Interviewer: The target is the Halobacterial output domain-containing protein from Haloarculaceae, possibly a single domain of it: MRTRSMGEPQSASQAVVEAVAARAGVDPLELETPLYDAIDPDELDALLEGTNRGGRSPVEVTLRYNGYMVTVDGDLTVTITE

The starting nanobody, numbered sequentially along its chain: QVQLVESGGGVVQPGRSLRLSCAASGSTFRIYDMGWYRQAPGKQRELVASINLIDGETNYADSVKGRFTISRDNSKNTMYLQMNSLKPEDTAVYYCYAIVLVPSPPPTIVKLRYWGQGTQVTVSS

Backbone model:
């Protein structure tokens, strides 16, 4: 579960890194592998940019990252299943 | 990049049939898998049927086996769901989905799941 706030991530790549670090109980800088080993962060951000207007995003992205299976949508909601 | 357009929903009496269509367009990558989910009021979205577009394998929820048939027309990137012997419990919004696999730095493959906007199916007397 994720609560939005003034410090809320502005990109899908930031949302993924922050959610996984939080799930692992570490600072984002302590994560073992960087996001770009799993996906080009700029491509991830571009895929989800502009897809969240007016409701549920029509696309969801799933990738393996730091030992987790991670899904992110256009609302920047991150779901971790491992 | 992928757009999905559902059609064929409507209101029918129990025991009748409907055929849903899902047309996919706009993909620069090969669609790997397609299918249907449905969501009834107050329930979670559930898988109804799927078809792997690489090998043609199909899968069905137990509640629809023998009544529903998923198929495709490769020439049009269109998938169909033939729904026979409809029951009131089949009432739901039916959502088409498509899965695209996108290359990423090896060995990683990224999965994209696209959704349609949904089409209502209502079965009542």

Designer: Every structure and outcome here is a computed prediction, with no laboratory measurement behind it.

Interviewer: What does P105N do in the binder's CDR3 loop?

Designer: Predicted binding is unchanged. Pro105 only grazes the target's Tyr36 and Asp37, and asparagine makes similarly faint contact with Tyr36, Ile39 and Asp40. The binder's Pro106 settles against Asp37 while its Thr108 leaves Ala38, which looks like an even trade. The starting design stays.

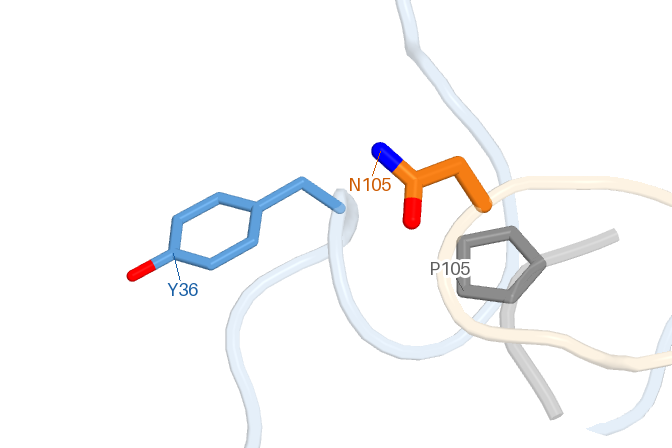
P105N beside Tyr36, with the old side chain in gray, the new one in orange and target residues in blue. The close-ups each come from a single predicted structure, whose polar contacts are dashed; the text counts only contacts that most of the models share.

Interviewer: And P105R+K111R+L112F, all in CDR3?

Designer: That variant underperforms in silico and is set aside. Originally, the binder's Lys111 lies against the target's Thr62, their backbones hydrogen bonded, and Leu112 nestles against the target's Leu47 and Val61. The variant has no reliable docked position. Phenylalanine may crowd that hydrophobic patch, but either arginine could also be responsible.

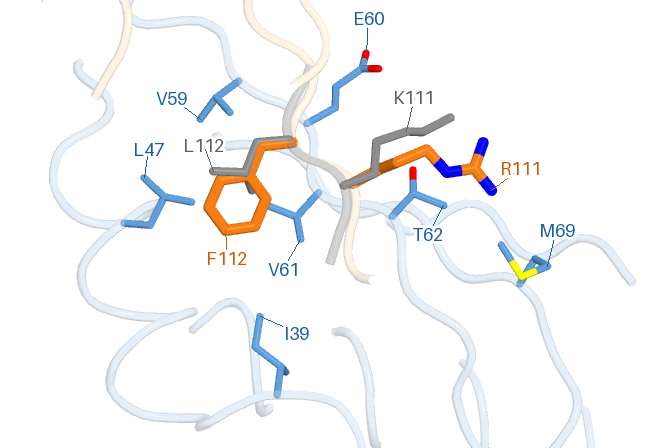
L112F and K111R, with target residues including Leu47, Val61 and Thr62.

Interviewer: How does F29S+V110I fare?

Designer: It ranks higher and becomes the best design so far. Position 29, in CDR1, has no lasting target contact as either residue. In CDR3, isoleucine keeps valine's contact with the target's Ile39, and the binder's Ile109 gains a backbone hydrogen bond with Arg64. Isoleucine retains valine's strand-friendly branching and adds a carbon, so it may fit more snugly, though the two substitutions aren't tested separately.

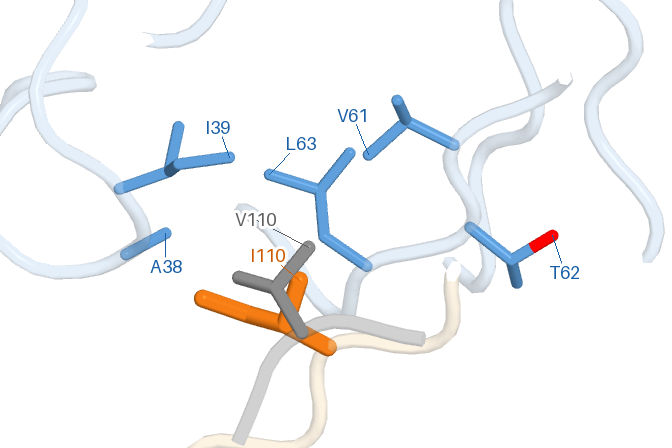
V110I among the target's Ala38, Ile39, Val61, Thr62 and Leu63.

Interviewer: What about R113L, further along CDR3?

Designer: The calculation has no preference, so Arg113 stays. Both residues make a backbone hydrogen bond with the target's Glu60. Leucine also rests against that glutamate, and the binder's framework Trp115 gains a hydrogen bond to it. Arginine's positive charge appears dispensable, even opposite an acidic residue.

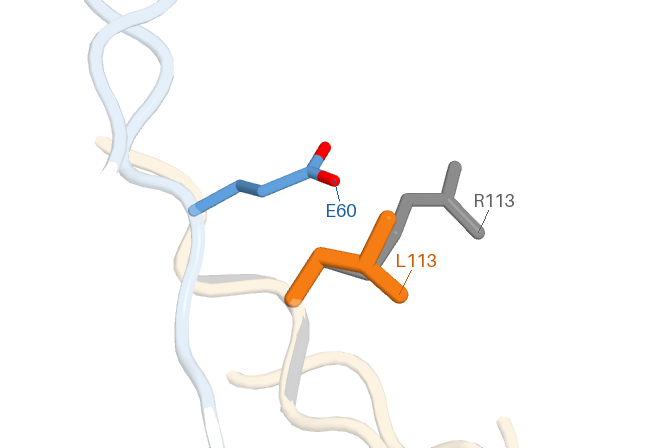
R113L next to the target's Glu60.

Interviewer: Suppose the variant is L112V+R113L.

Designer: It ranks about level and isn't adopted. Leu113 behaves as before, while the shorter Val112 still touches the target's Val61 but no longer reaches Leu47. The binder's Ile109 loses its bond with Arg64, and its Arg45 sits near the target's like-charged Arg56. New hydrogen bonds from the binder's Gln1 to the backbone of Ala46 and Leu47 may compensate.

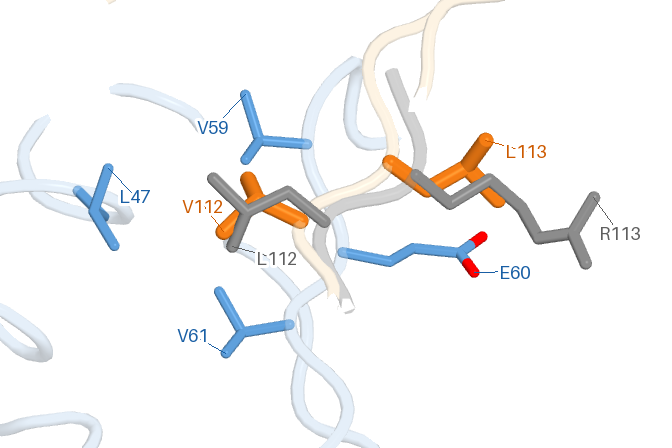
L112V and R113L, with the target's Leu47, Val59, Glu60 and Val61.

Interviewer: Where does I110L+K111R+Y114K land?

Designer: Far lower, so it is dropped. In the best design so far, these CDR3 residues meet the target's Ile39, Thr62 and Val59, respectively, but the variant cannot be placed with confidence. Putting a charged lysine where tyrosine covers hydrophobic Val59 is a plausible cost, although the other substitutions may contribute.

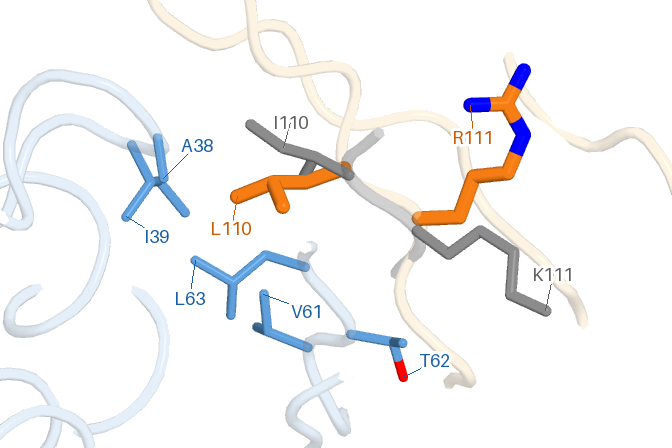
K111R and I110L near the target's Ile39 and Thr62, with the variant overlaid on the earlier design's pose.

Interviewer: What happens with I109M+I110W+Y114L?

Designer: A large predicted loss, and none of it is kept. The original residues provide the backbone bond with the target's Arg64 and the contacts with Ile39 and Val59. No dependable complex emerges afterward. Tryptophan could be too bulky at 110, or leucine a poor replacement for a flat ring at 114.

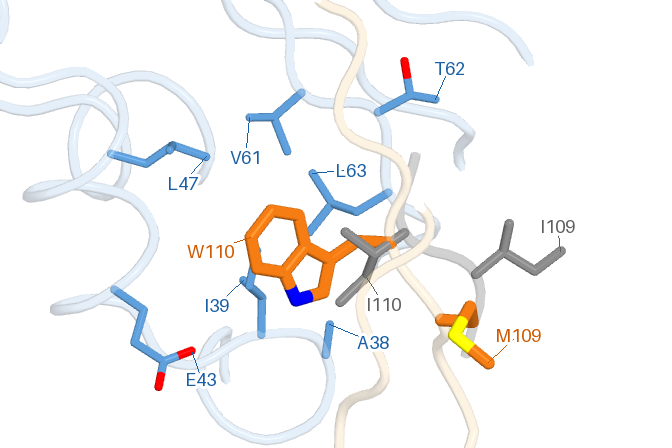
I110W and I109M, with target residues including Ile39, Leu47, Val61 and Leu63.

Interviewer: And Y114S by itself?

Designer: Predicted binding is reduced, so Tyr114 stays. Tyrosine lies against the target's Val59, and with serine the docking becomes uncertain. Serine retains a hydroxyl but lacks the ring, which suggests that the ring's broad nonpolar surface is what matters.

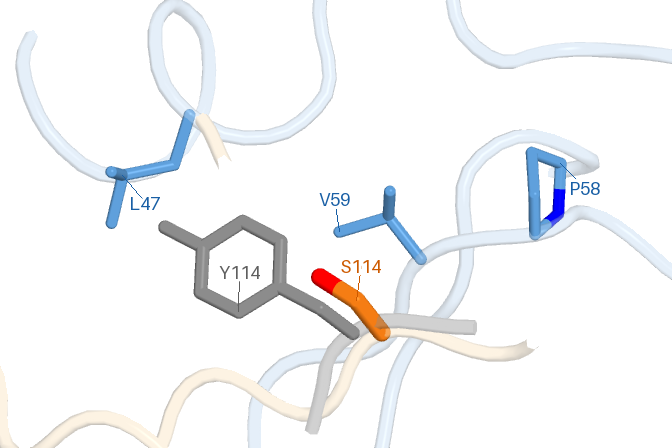
Y114S near the target's Leu47, Pro58 and Val59.

Interviewer: How about R113Y?

Designer: It is strongly disfavored by the calculation, and Arg113 is retained. Arginine's backbone pairs with the target's Glu60, whereas the tyrosine variant finds no trustworthy binding arrangement. Lost charge is an unlikely explanation, since leucine is tolerated. A rigid aromatic ring may fit poorly here, but the contacts don't establish why.

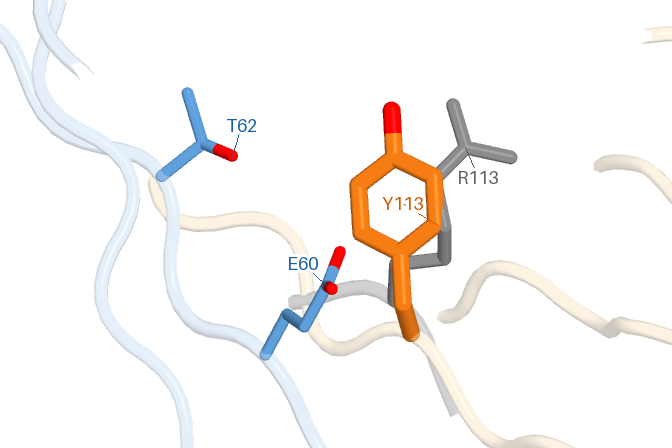
R113Y beside the target's Glu60 and Thr62.

Interviewer: What comes of V100I+T108N+I109L, all within CDR3?

Designer: This variant outperforms in silico and is now the best design so far. Position 100 has no consistent target contact either way, and Leu109 preserves the backbone bond with the target's Arg64. Where Thr108 leans on Ala38, asparagine instead hydrogen bonds to the backbone of Asp37. An amide suits an exposed backbone group, so that may help, but the gain belongs to the combination.

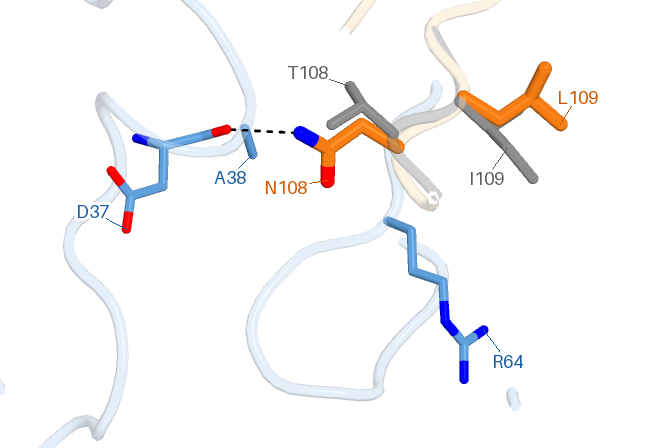
I109L and T108N, with the target's Asp37, Ala38 and Arg64.

Interviewer: What is the result of L112P+Y114W?

Designer: It ranks much lower and is discarded. Pro112 touches the target's Leu47 but loses Val61, while Trp114 spreads beyond Val59 to Leu47 and Ser57. The binder shifts: its Gln1 and Val2 engage Arg56 and Ser57, and its Asn108 moves against Ile39, but the hydrogen bonds with Asp37, Arg64 and Thr62 disappear. Proline has no backbone NH and fits strands poorly, so it may disrupt the pairing, though tryptophan's bulk could also displace the binder.

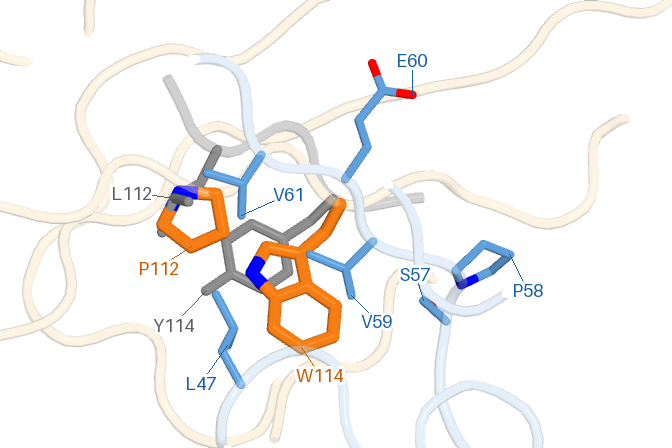
Y114W and L112P, with target residues including Leu47, Ser57, Val59 and Val61.

Interviewer: What does K111V do alone?

Designer: Predicted binding is improved, making this the best design so far. Valine keeps the backbone bond with the target's Thr62 but gives up lysine's side-chain contact. The binder's Ser104 gains a hydrogen bond to the backbone of Ala38, while Asn108 and Leu109 lose theirs with Asp37 and Arg64. Those contacts don't readily explain a gain. Valine favors an extended backbone, so it may steady the stretch that pairs with the target's strand.

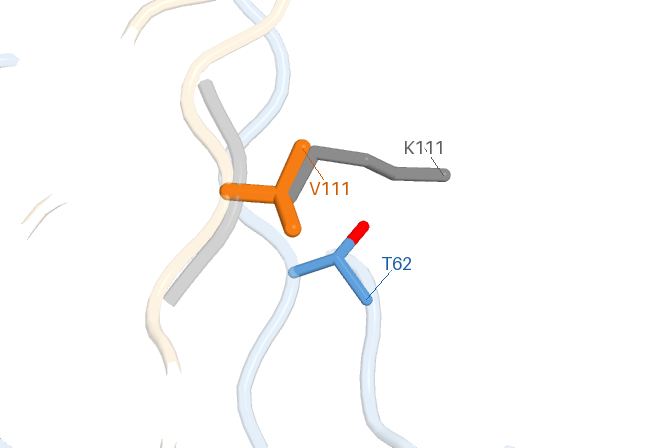
K111V opposite the target's Thr62.

Interviewer: And S104G+P105H+P107G in CDR3?

Designer: There is no clear predicted gain or loss, so these aren't carried forward. Gly104 loses serine's hydrogen bond to the target's Ala38, and position 107 stays out of regular contact. Unlike the proline, which merely brushes Asp37, His105 hydrogen bonds to the backbone of Tyr36 and Asp37 and presses against Asp37 and Ala38. The binder's Ile110 also reaches Leu63. Added flexibility from the glycines may offset these new contacts.

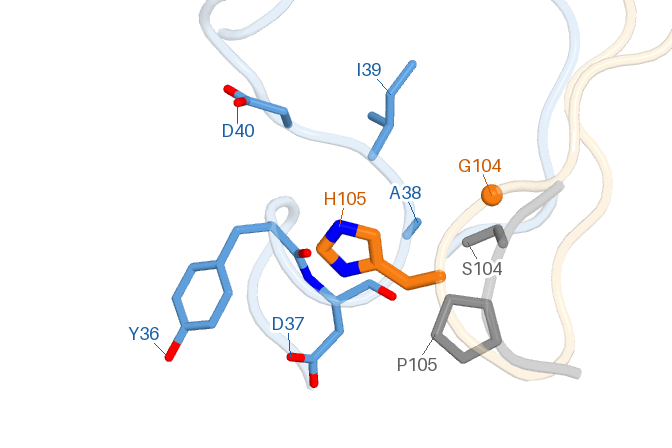
P105H and S104G beside the target's Tyr36 through Asp40.

Interviewer: How does V102I+P106G compare?

Designer: It is favored by the calculation and takes over as the best design so far. Position 102 makes no persistent target contact before or after, and Gly106 only just reaches the target's Asp37, which proline doesn't steadily touch. The differences appear in neighboring CDR3 residues: Pro105 now rests on Asp37 and Ala38, and Asn108 on Arg64. Glycine may let the loop bend into a closer fit, although Ile102 could also shape it.

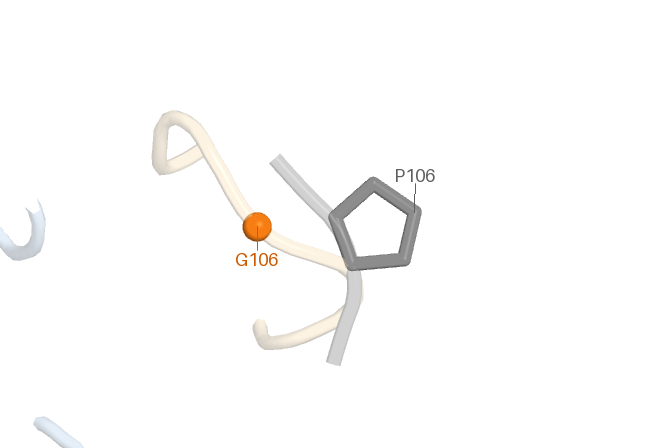
P106G, with no target residue near enough to be drawn.

Interviewer: What does P105N do in this version of the loop?

Designer: Again the ranking holds steady, and Pro105 remains. Proline sits against the target's Asp37 and Ala38. Asparagine keeps the Asp37 contact and hydrogen bonds to the backbones of Tyr36 and Ala38. Those bonds may only repay the cost of removing polar groups from water and losing proline's rigidity.

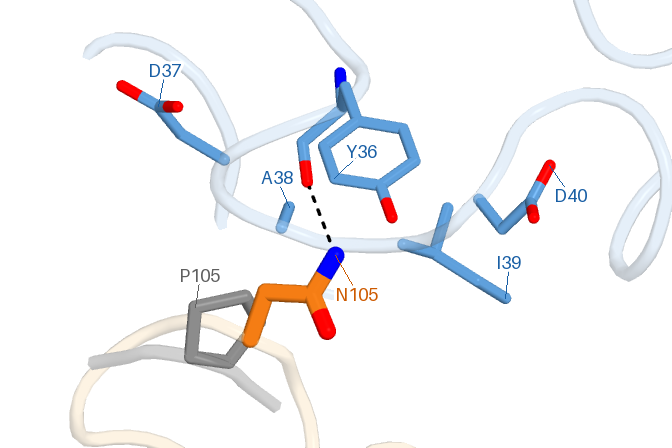
P105N alongside the target's Tyr36, Asp37, Ala38, Ile39 and Asp40.

Interviewer: And L109K+I110W+V111I?

Designer: Predicted binding is sharply reduced, so the variant is set aside. Lys109 loses leucine's slight touch on the target's Thr62, while Ile111 keeps the backbone bond there. Trp110 extends beyond Ile39 to Glu43, Leu47, Val61 and Leu63, and the binder's Arg113 forms a salt bridge with Glu60. However, its Pro105 leaves Asp37 and Ala38, its framework Leu4 loses a hydrogen bond to Ser57, and its Arg45 approaches the positive Arg56. Tryptophan may wedge the partners out of alignment, though its effect isn't isolated.

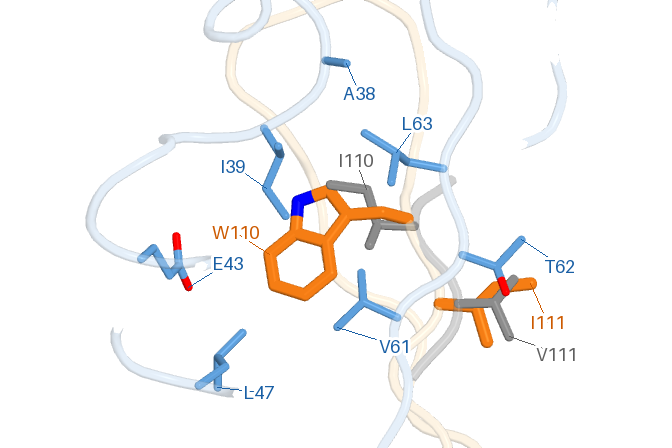
I110W and V111I, with target residues including Ile39, Glu43, Leu47, Val61 and Leu63.

Interviewer: Which design comes out best overall?

Designer: The one carrying F29S+V100I+V102I+P106G+T108N+I109L+V110I+K111V. It ranks far above the start, with a confidently predicted interface.

Its sequence is: QVQLVESGGGVVQPGRSLRLSCAASGSTSRIYDMGWYRQAPGKQRELVASINLIDGETNYADSVKGRFTISRDNSKNTMYLQMNSLKPEDTAVYYCYAIILIPSPGPNLIVLRYWGQGTQVTVSS

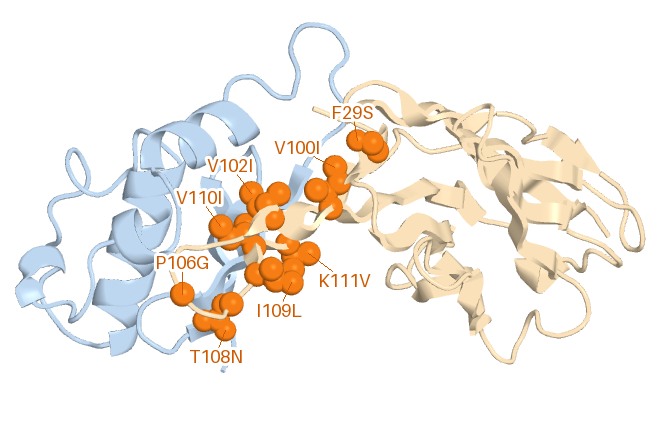
The whole final complex, with the target in pale blue, the binder in pale orange and side chains that differ from the start as orange spheres.

Interviewer: What does this target want from a binder?

Designer: The predictions favor an extended segment running along the target's strand, with the backbones of the binder's Val111, Arg113 and Trp115 bonded to Thr62, Glu60 and Pro58. Valine is preferred over lysine at 111, and 113 accepts arginine or leucine.

The alternating residues supply hydrophobic contact: isoleucine at 110 against the target's Ile39, leucine at 112 against Leu47 and Val61, and tyrosine at 114 against Val59. At one edge, the binder's framework Gln3 and Leu4 engage Arg56 and Ser57. At the other, its Pro105 meets Asp37 and Ala38, and its Asn108 meets Arg64. Position 105 also tolerates asparagine, and the favored loop has glycine at 106.

The calculation argues directly against tyrosine at 113 and serine at 114. Tryptophan at 110, proline or phenylalanine at 112, and arginine at 111 appear only in disfavored combinations, so they warrant caution. Overall, the predictions favor preserving the strand pairing and a close hydrophobic fit, since extra contacts alone often bring no gain.